# Minibinder design against a pentatricopeptide repeat-containing protein

Target, from Pentapetalae: MVEHGCTIDVSIYGALITGFCQNERLEEAQGLVHHMKERGMSPSEDIYNSLLDCCCKLGVYAEAVRLVDVMVENGLLPLLESYKLLVCGLYIEGSNEKAKAVFHGVLSCGYNYDEVAWKVLIDGLLKRDLVDECSELLDIMEEKGCQPNPQTYSLLIEGLERT

Starting binder: SRLKFLRRLYPEVRKHHRKIRAYLRTGGKIPPKFNFPPEKAEEWAEEFAEQMARLEELIKKEEERERRRRGQ

The two are predicted to dock like this:
């Protein structure tokens, strides 16, 4: 029997979903999202970002890409750290075209291009010795006129020197 | 390849270095096409020159590494 005050509200869903994501319990988090939607509630940006981070850390990249697409379609902003993990993960698994497509999405989000270069190219790709992949994404930035400032190119040298 | 990427970066750093040097040579009359702090122009010029030297060394090392793989 449902008593007064037994209804799960948006804040309780958020706490449970985030808790499951933090413990890498993706299927349970997804089940709560489904249940939340059945009750007419829409997940917040924070809930989506928790799911996205969880997917990226578990290597479930097909679901991560789907979450990014859903977030963008709804005007929500995926975190740059999640974009880094997703781009790098897609390259590592050999899904190069998907990695490039996700990166095009990064450039469309309104993030500062120096921050994108730092997070995705340097902290992501170069630290993982993905040099050819870094060059590909830098080409995309230049082609689109999304170039970081000249000092950022000098930082790419530092990344290369570490290997 | 690593060598191809290094050879890509060198002309870009050299281009930035040349732009800063032109600005310094004109007494600040010709601003470069990139955002930089004018009070740090000489510092940045030195940094770019150092980065060019580092790239030259990395390129030489990588060229030698590739030569050893192929012909020895």
């Amino acid at each position: 029997m449902v008593e007064h005050g037994c209804t799960i509200d948006v804040s309780i869903y958020g706490a449970l979903i985030t808790g499951f994501c933090q413990n890498e319990r993706l299927e349970e988090a997804q089940g709560l999202v489904h249940h939340m939607k059945e009750r007419g509630m829409s997940p917040s940006e924070d809930i989506y970002n928790s799911l996205l981070d969880c997917c990226c850390k578990l290597g479930v990249y097909a679901e991560a890409v789907r979450l990014v697409d859903v977030m963008v379609e709804n005007g929500l902003l995926p975190l740059l750290e999640s974009y880094k993990l997703l781009v790098c993960g897609l390259y590592i698994e050999g899904s190069n075209e998907k990695a490039k497509a996700v990166f095009h999405g990064v450039l469309s989000c309104g993030y500062n291009y120096d921050e994108v270069a730092w997070k995705v190219l340097i902290d992501g790709l170069l630290k993982r010795d993905l040099v050819d992949e870094c060059s590909e994404l830098l080409d995309i930035m230049e082609e689109k006129g999304c170039q970081p400032n000249p000092q950022t190119y000098s930082l790419l040298i530092e990344g290369l020197e570490r290997t | 390849s690593r060598l191809k990427f290094l050879r890509r970066l060198y002309p870009e750093v050299r281009k930035h270095h040349r732009k800063i040097r032109a600005y310094l040579r004109t007494g600040g009359k010709i601003p470069p096409k990139f955002n930089f702090p004018p009070e740090k122009a000489e510092e940045w010029a030195e940094e770019f020159a150092e980065q060019m030297a580092r790239l030259e060394e990395l390129i030489k090392k990588e060229e030698e590494r590739e030569r050893r793989r192929r012909g020895q």

All structures and changes in binding described here were computed from modelled interfaces, not measured.

## R2E/R8K/R54Y

R2E/R8K/R54Y was predicted to bind far worse than the starting design, and could not be placed reliably on the target. In the starting binder, Arg2 hydrogen-bonded to target Leu160 and Thr163, Arg8 formed salt bridges with target Asp139 and Glu142, and Arg54 paired with target Glu161. Losing positive charge against this acidic surface may have contributed.

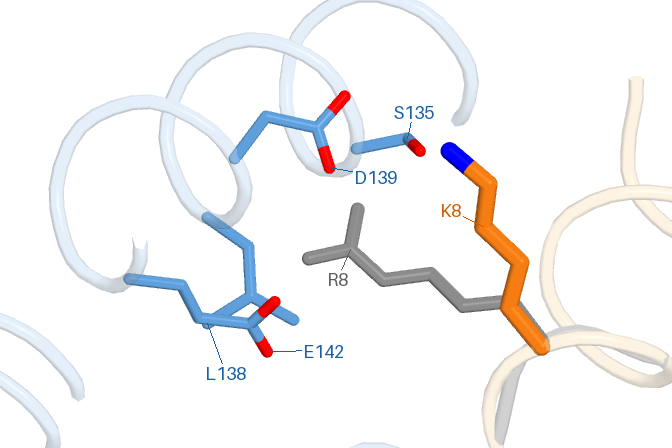
R8K laid onto the earlier pose near target Ser135, Leu138, Asp139 and Glu142, with the old side chain gray, the new one orange and target residues blue. Only one of the repeated predictions is pictured each time, with dashes for its possible hydrogen bonds; the discussion ignores those that don't recur across predictions.

## F5K/L9I/L55F

Predicted binding was much weaker with F5K/L9I/L55F, and no dependable pose emerged. Binder Phe5 had occupied a largely hydrophobic patch including target Val131, Cys134, Leu138 and Leu160, a poor setting for a charged lysine. Binder Leu9 and Leu55 had touched target Leu156 and Ile157, respectively, so their replacement may also have mattered.

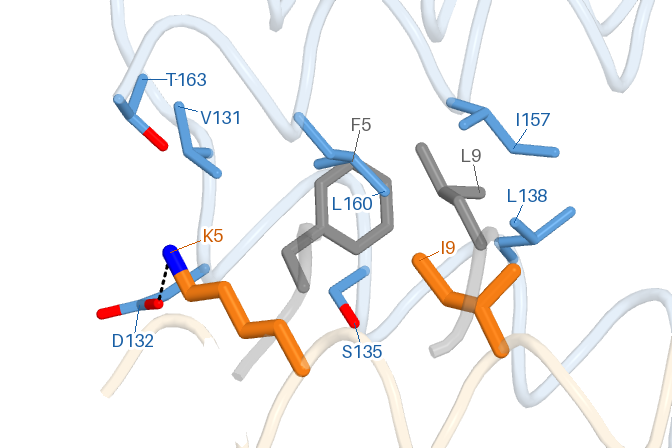
F5K and L9I with target Val131, Ser135, Leu138, Ile157 and Leu160.

## R2H/F5V/L55H

R2H/F5V/L55H had a strongly negative predicted effect, leaving the binder's placement uncertain. Valine kept binder position 5 hydrophobic but was probably too small for the patch. The histidines offered less reach than Arg2 and more polarity than Leu55.

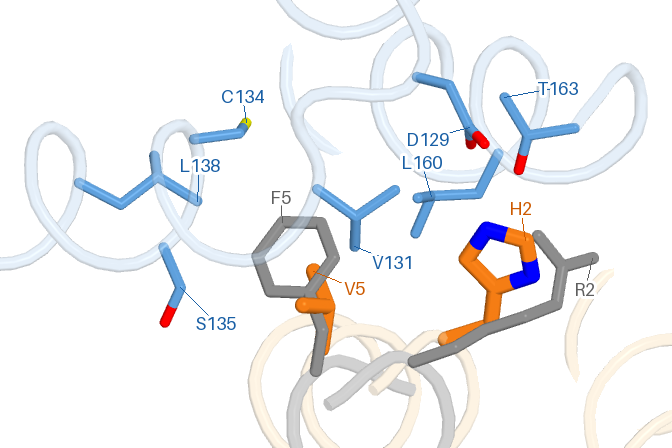
F5V and R2H with target Val131, Cys134, Leu138, Leu160 and Thr163.

## F5Y/E47R/L55M

F5Y/E47R/L55M was predicted to be very damaging, again without a trustworthy pose. Tyrosine may have brought an unwelcome hydroxyl into the hydrophobic patch. However, the candidate also replaced binder Glu47, which hydrogen-bonded to target Gln151, and Leu55, so no single mutation could be blamed.

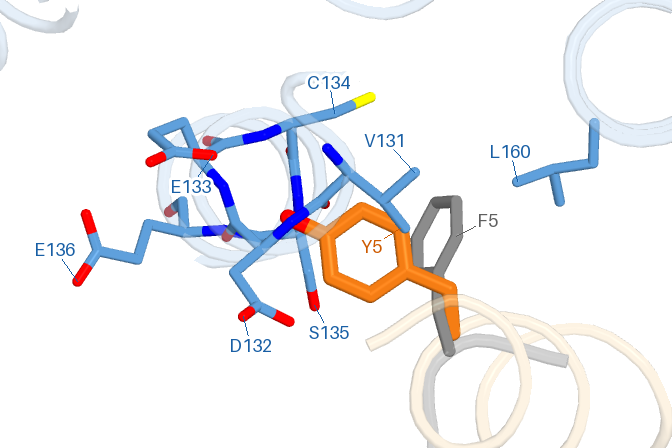
F5Y laid onto the earlier pose near target Val131, Cys134, Ser135 and Leu160.

## H16F

H16F improved predicted binding and became the working design. On the binder's first helix, His16 had rested against target Pro150, whereas phenylalanine reached both Pro150 and Tyr153. Binder Leu9 and Glu12 also met Tyr153, and Glu12 gained a hydrogen bond to target Gln147, although Arg8 lost one to target Ser135. The larger, nonpolar ring probably suited the proline and tyrosine surfaces better.

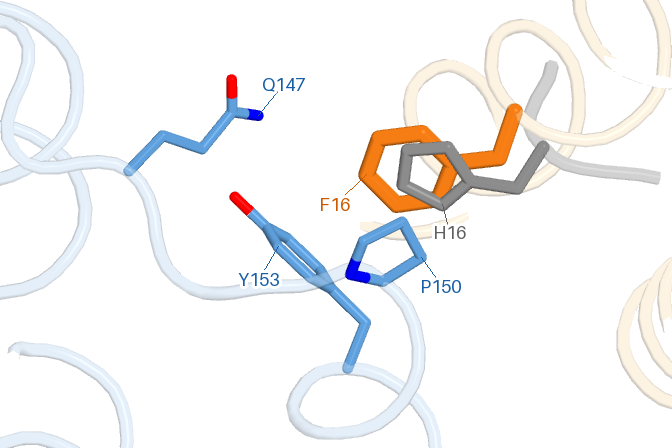
H16F with target Gln147, Pro150 and Tyr153.

## R2N/R8K/R54Y

With R2N/R8K/R54Y, predicted binding fell far below that of the working design. Binder Asn2 kept hydrogen bonds to target Leu160 and Thr163. Lys8 retained the salt bridge to target Asp139 but not Glu142, and Tyr54 traded its predecessor's salt bridge with target Glu161 for a hydrogen bond and packing. The new contacts apparently could not replace the lost charge pairs.

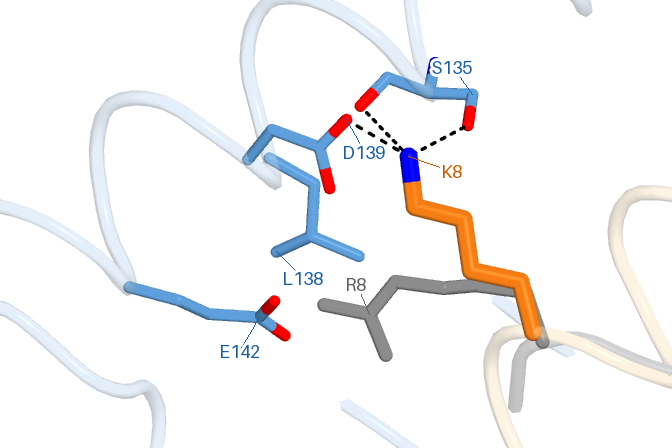
R8K with target Ser135, Leu138, Asp139 and Glu142.

## R2F/Q51K/L58R

R2F/Q51K/L58R greatly reduced predicted binding, and its pose was unresolved. Phenylalanine lacked the side-chain donors with which binder Arg2 could bond to the end of the target chain. On the second helix, Gln51 had lain against target Ser154 and Ile157, and Leu58 against Glu161. Adding positive charge there did not rescue the candidate.

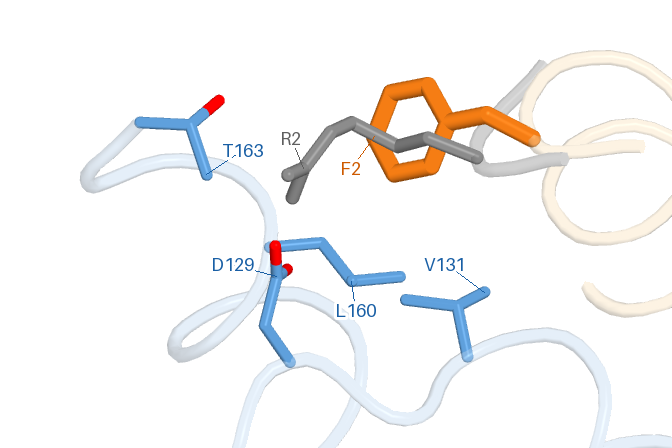
R2F with target Asp129, Val131, Leu160 and Thr163.

## S1G/W44Y/E47L

Predicted binding was stronger with S1G/W44Y/E47L, and all three mutations entered the working design. Binder Gly1 preserved the backbone hydrogen bond to target Asp132. Tyr44 touched target Gln151, without tryptophan's contact with Pro150. Leu47 also settled against Gln151, whereas Glu47 had by then only grazed Ser154.

Elsewhere, binder Val13 reached target Tyr153, Arg54 reached Ile157, and Gln51 hydrogen-bonded to the Pro150 backbone. A closer fit of the second helix may explain the gain, though no mutation was tested alone.

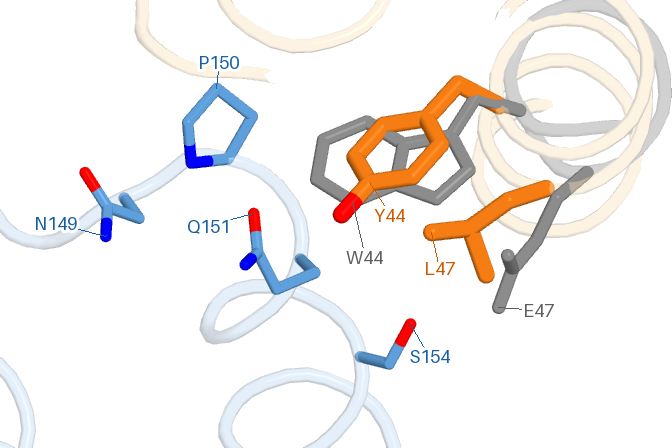
W44Y and E47L with target Asn149, Pro150, Gln151 and Ser154.

## V13L/Y44R/L55V

V13L/Y44R/L55V was predicted to bind much worse. Binder Leu13 lost valine's contact with target Tyr153, and Arg44 made no lasting contact where tyrosine had met Gln151. Val55 still touched target Ile157. Binder Phe34, Leu47 and Gln51 also lost contacts around Pro150 and Gln151, suggesting that this end of the interface had loosened.

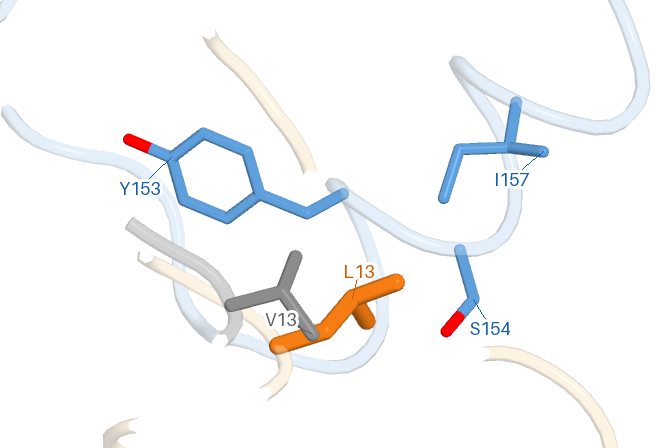
V13L with target Tyr153, Ser154 and Ile157.

## F5D/R8K/L47V

The predicted effect of F5D/R8K/L47V was severely negative, with no credible placement. Aspartate put a small, charged group where binder Phe5 had covered hydrophobic residues, near acidic target Asp132 and Asp139. The candidate also shortened the side chains that reached target Glu142 and Gln151. Like the earlier Phe5 replacements, F5D was not isolated.

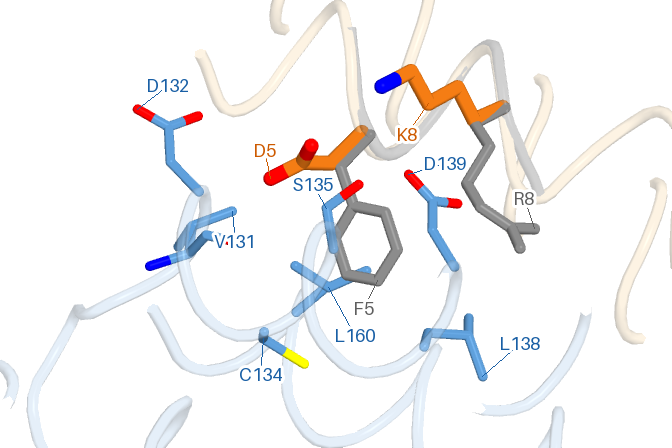
F5D and R8K laid onto the earlier pose near target Val131, Asp132, Leu138, Asp139 and Leu160.

## L6F

L6F weakened predicted binding, even though phenylalanine made fuller contact with target Leu160 than binder Leu6 had. Hydrogen bonds from binder Arg2 to target Thr163 and from Gln51 to Pro150 disappeared, as did the contact between Val13 and target Tyr153. The added bulk may have nudged the binder out of position.

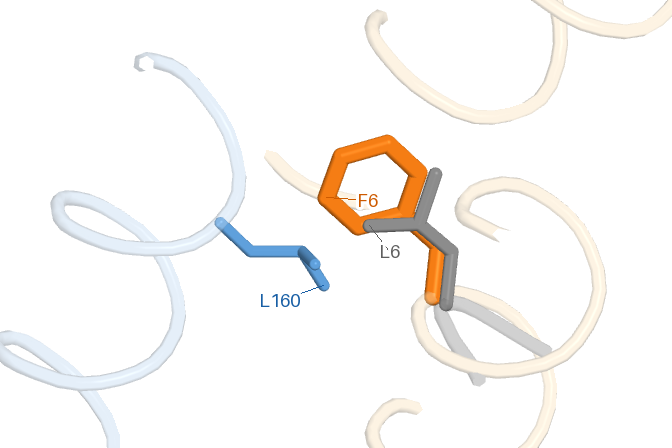
L6F with target Leu160.

## P11S/H17R/K19M

P11S/H17R/K19M was predicted to be advantageous and was carried into the working design. None of these first-helix positions touched the target consistently, before or after. The only new contact was a hydrogen bond from binder Arg8 to the target Ser135 backbone. Removing a proline might have steadied the helix, but the contacts did not establish a cause.

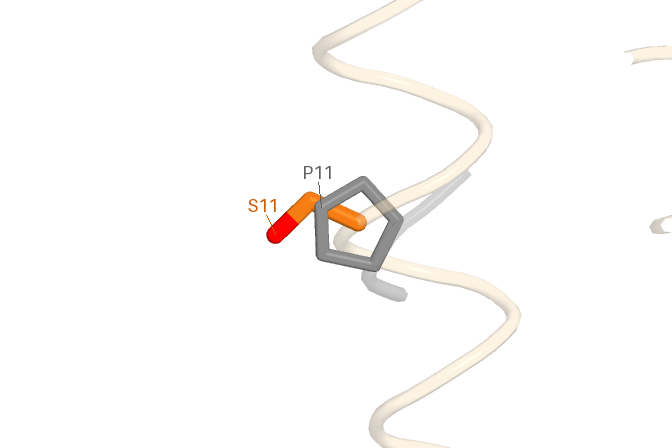
P11S, with no target residue close enough to be drawn.

## K15E/T26S/A53E

Predicted binding was essentially unchanged by K15E/T26S/A53E, and the working design stayed as it was. All three binder positions remained out of steady contact with the target, which probably explains why the added negative charge mattered little. A new hydrogen bond from binder Glu12 to target Tyr153 brought no evident benefit.

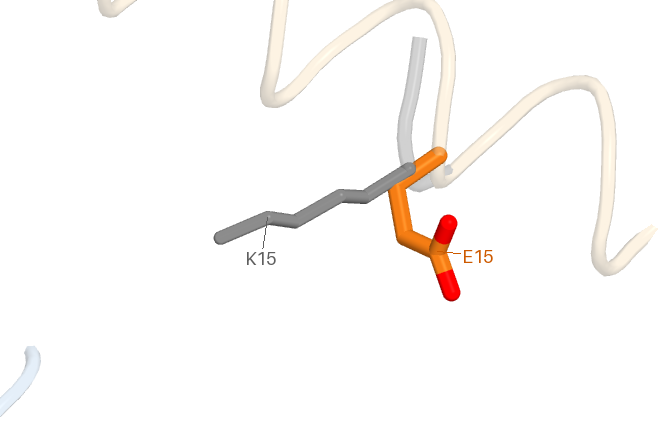
K15E, with no target residue close enough to be drawn.

## L55D

L55D alone made predicted binding far weaker. Binder Asp55 still touched target Ile157, but placed a carboxylate against a hydrocarbon side chain, a likely penalty. Binder Leu47 lost target Gln151, while Arg2 left Thr163 for target Asp129 and Arg162, suggesting a wider shift.

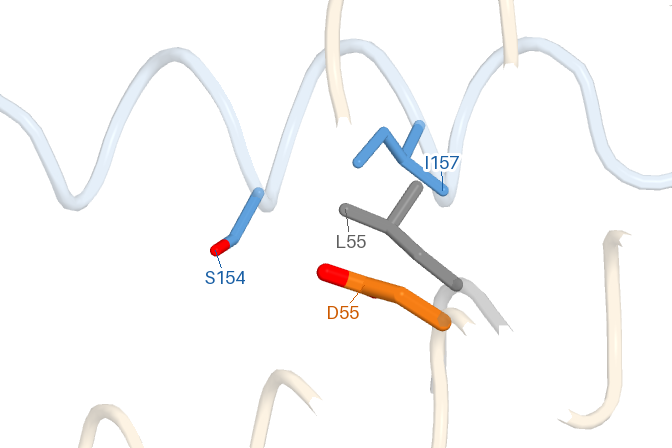
L55D with target Ser154 and Ile157, the old binder laid onto the new pose.

## T26S

T26S was predicted to be tolerated, with no real gain, and was not kept. Neither threonine nor serine at this binder position engaged the target, consistent with the earlier neutral candidate containing it.

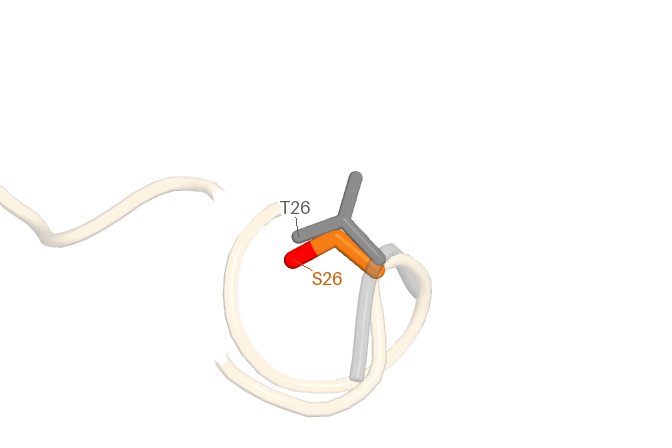
T26S, with no target residue close enough to be drawn.

## G1L/E12V/F34V

G1L/E12V/F34V sharply reduced predicted binding. Binder Leu1 lost the backbone hydrogen bond to target Asp132, and Val34, in a loop, no longer reached Pro150 as phenylalanine had. Val12 touched target Tyr153 and removed a like-charge pairing with Glu142, but gave up the hydrogen bond to Gln147. Binder Arg2 and Arg8 also lost hydrogen bonds. Together, these losses apparently outweighed any relief from charge repulsion.

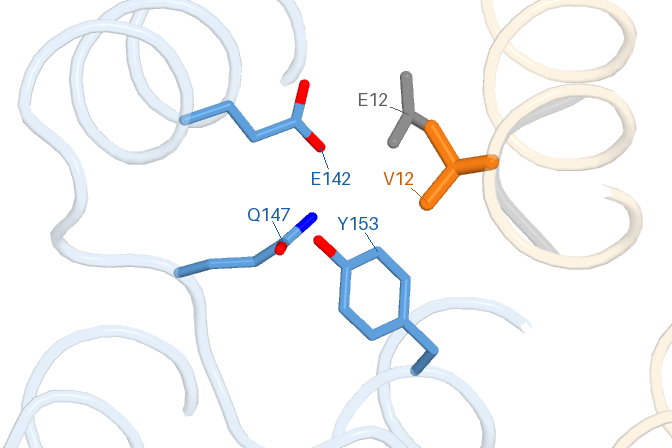
E12V with target Glu142, Gln147 and Tyr153.

## Final design and target preferences

The best design carried S1G/P11S/H16F/H17R/K19M/W44Y/E47L. It was predicted to bind far better than the starting binder, with a confidently modelled interface.

Final binder: GRLKFLRRLYSEVRKFRRMIRAYLRTGGKIPPKFNFPPEKAEEYAELFAEQMARLEELIKKEEERERRRRGQ

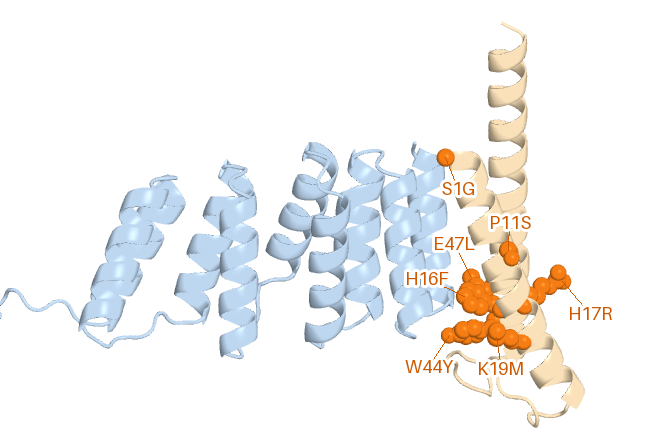
The whole final complex, with the target pale blue, the binder pale orange and side chains that differ from the start as orange spheres.

The predictions favor hydrophobic side chains of suitable size on the target's nonpolar patches. Binder Phe5 covered target Val131, Cys134, Leu138 and Leu160, while Leu9, Val13, Phe16, Phe34 and Phe48 surrounded target Pro150 and Tyr153. Binder Leu55 rested on target Ile157, and Tyr44 and Leu47 met Gln151. Single mutations support phenylalanine over histidine at position 16 and leucine over aspartate at 55. The other preferences rest on contacts and combined mutations.

Around these patches, the predictions favor arginine at binder positions 8 and 54, facing target Asp139, Glu142 and Glu161. They also favor preserving the hydrogen bonds from binder Gly1, Arg2, Glu12 and Gln51. They argue against replacing Phe5, putting an acid at position 55 or adding bulk at position 6, even when the larger residue makes more contact.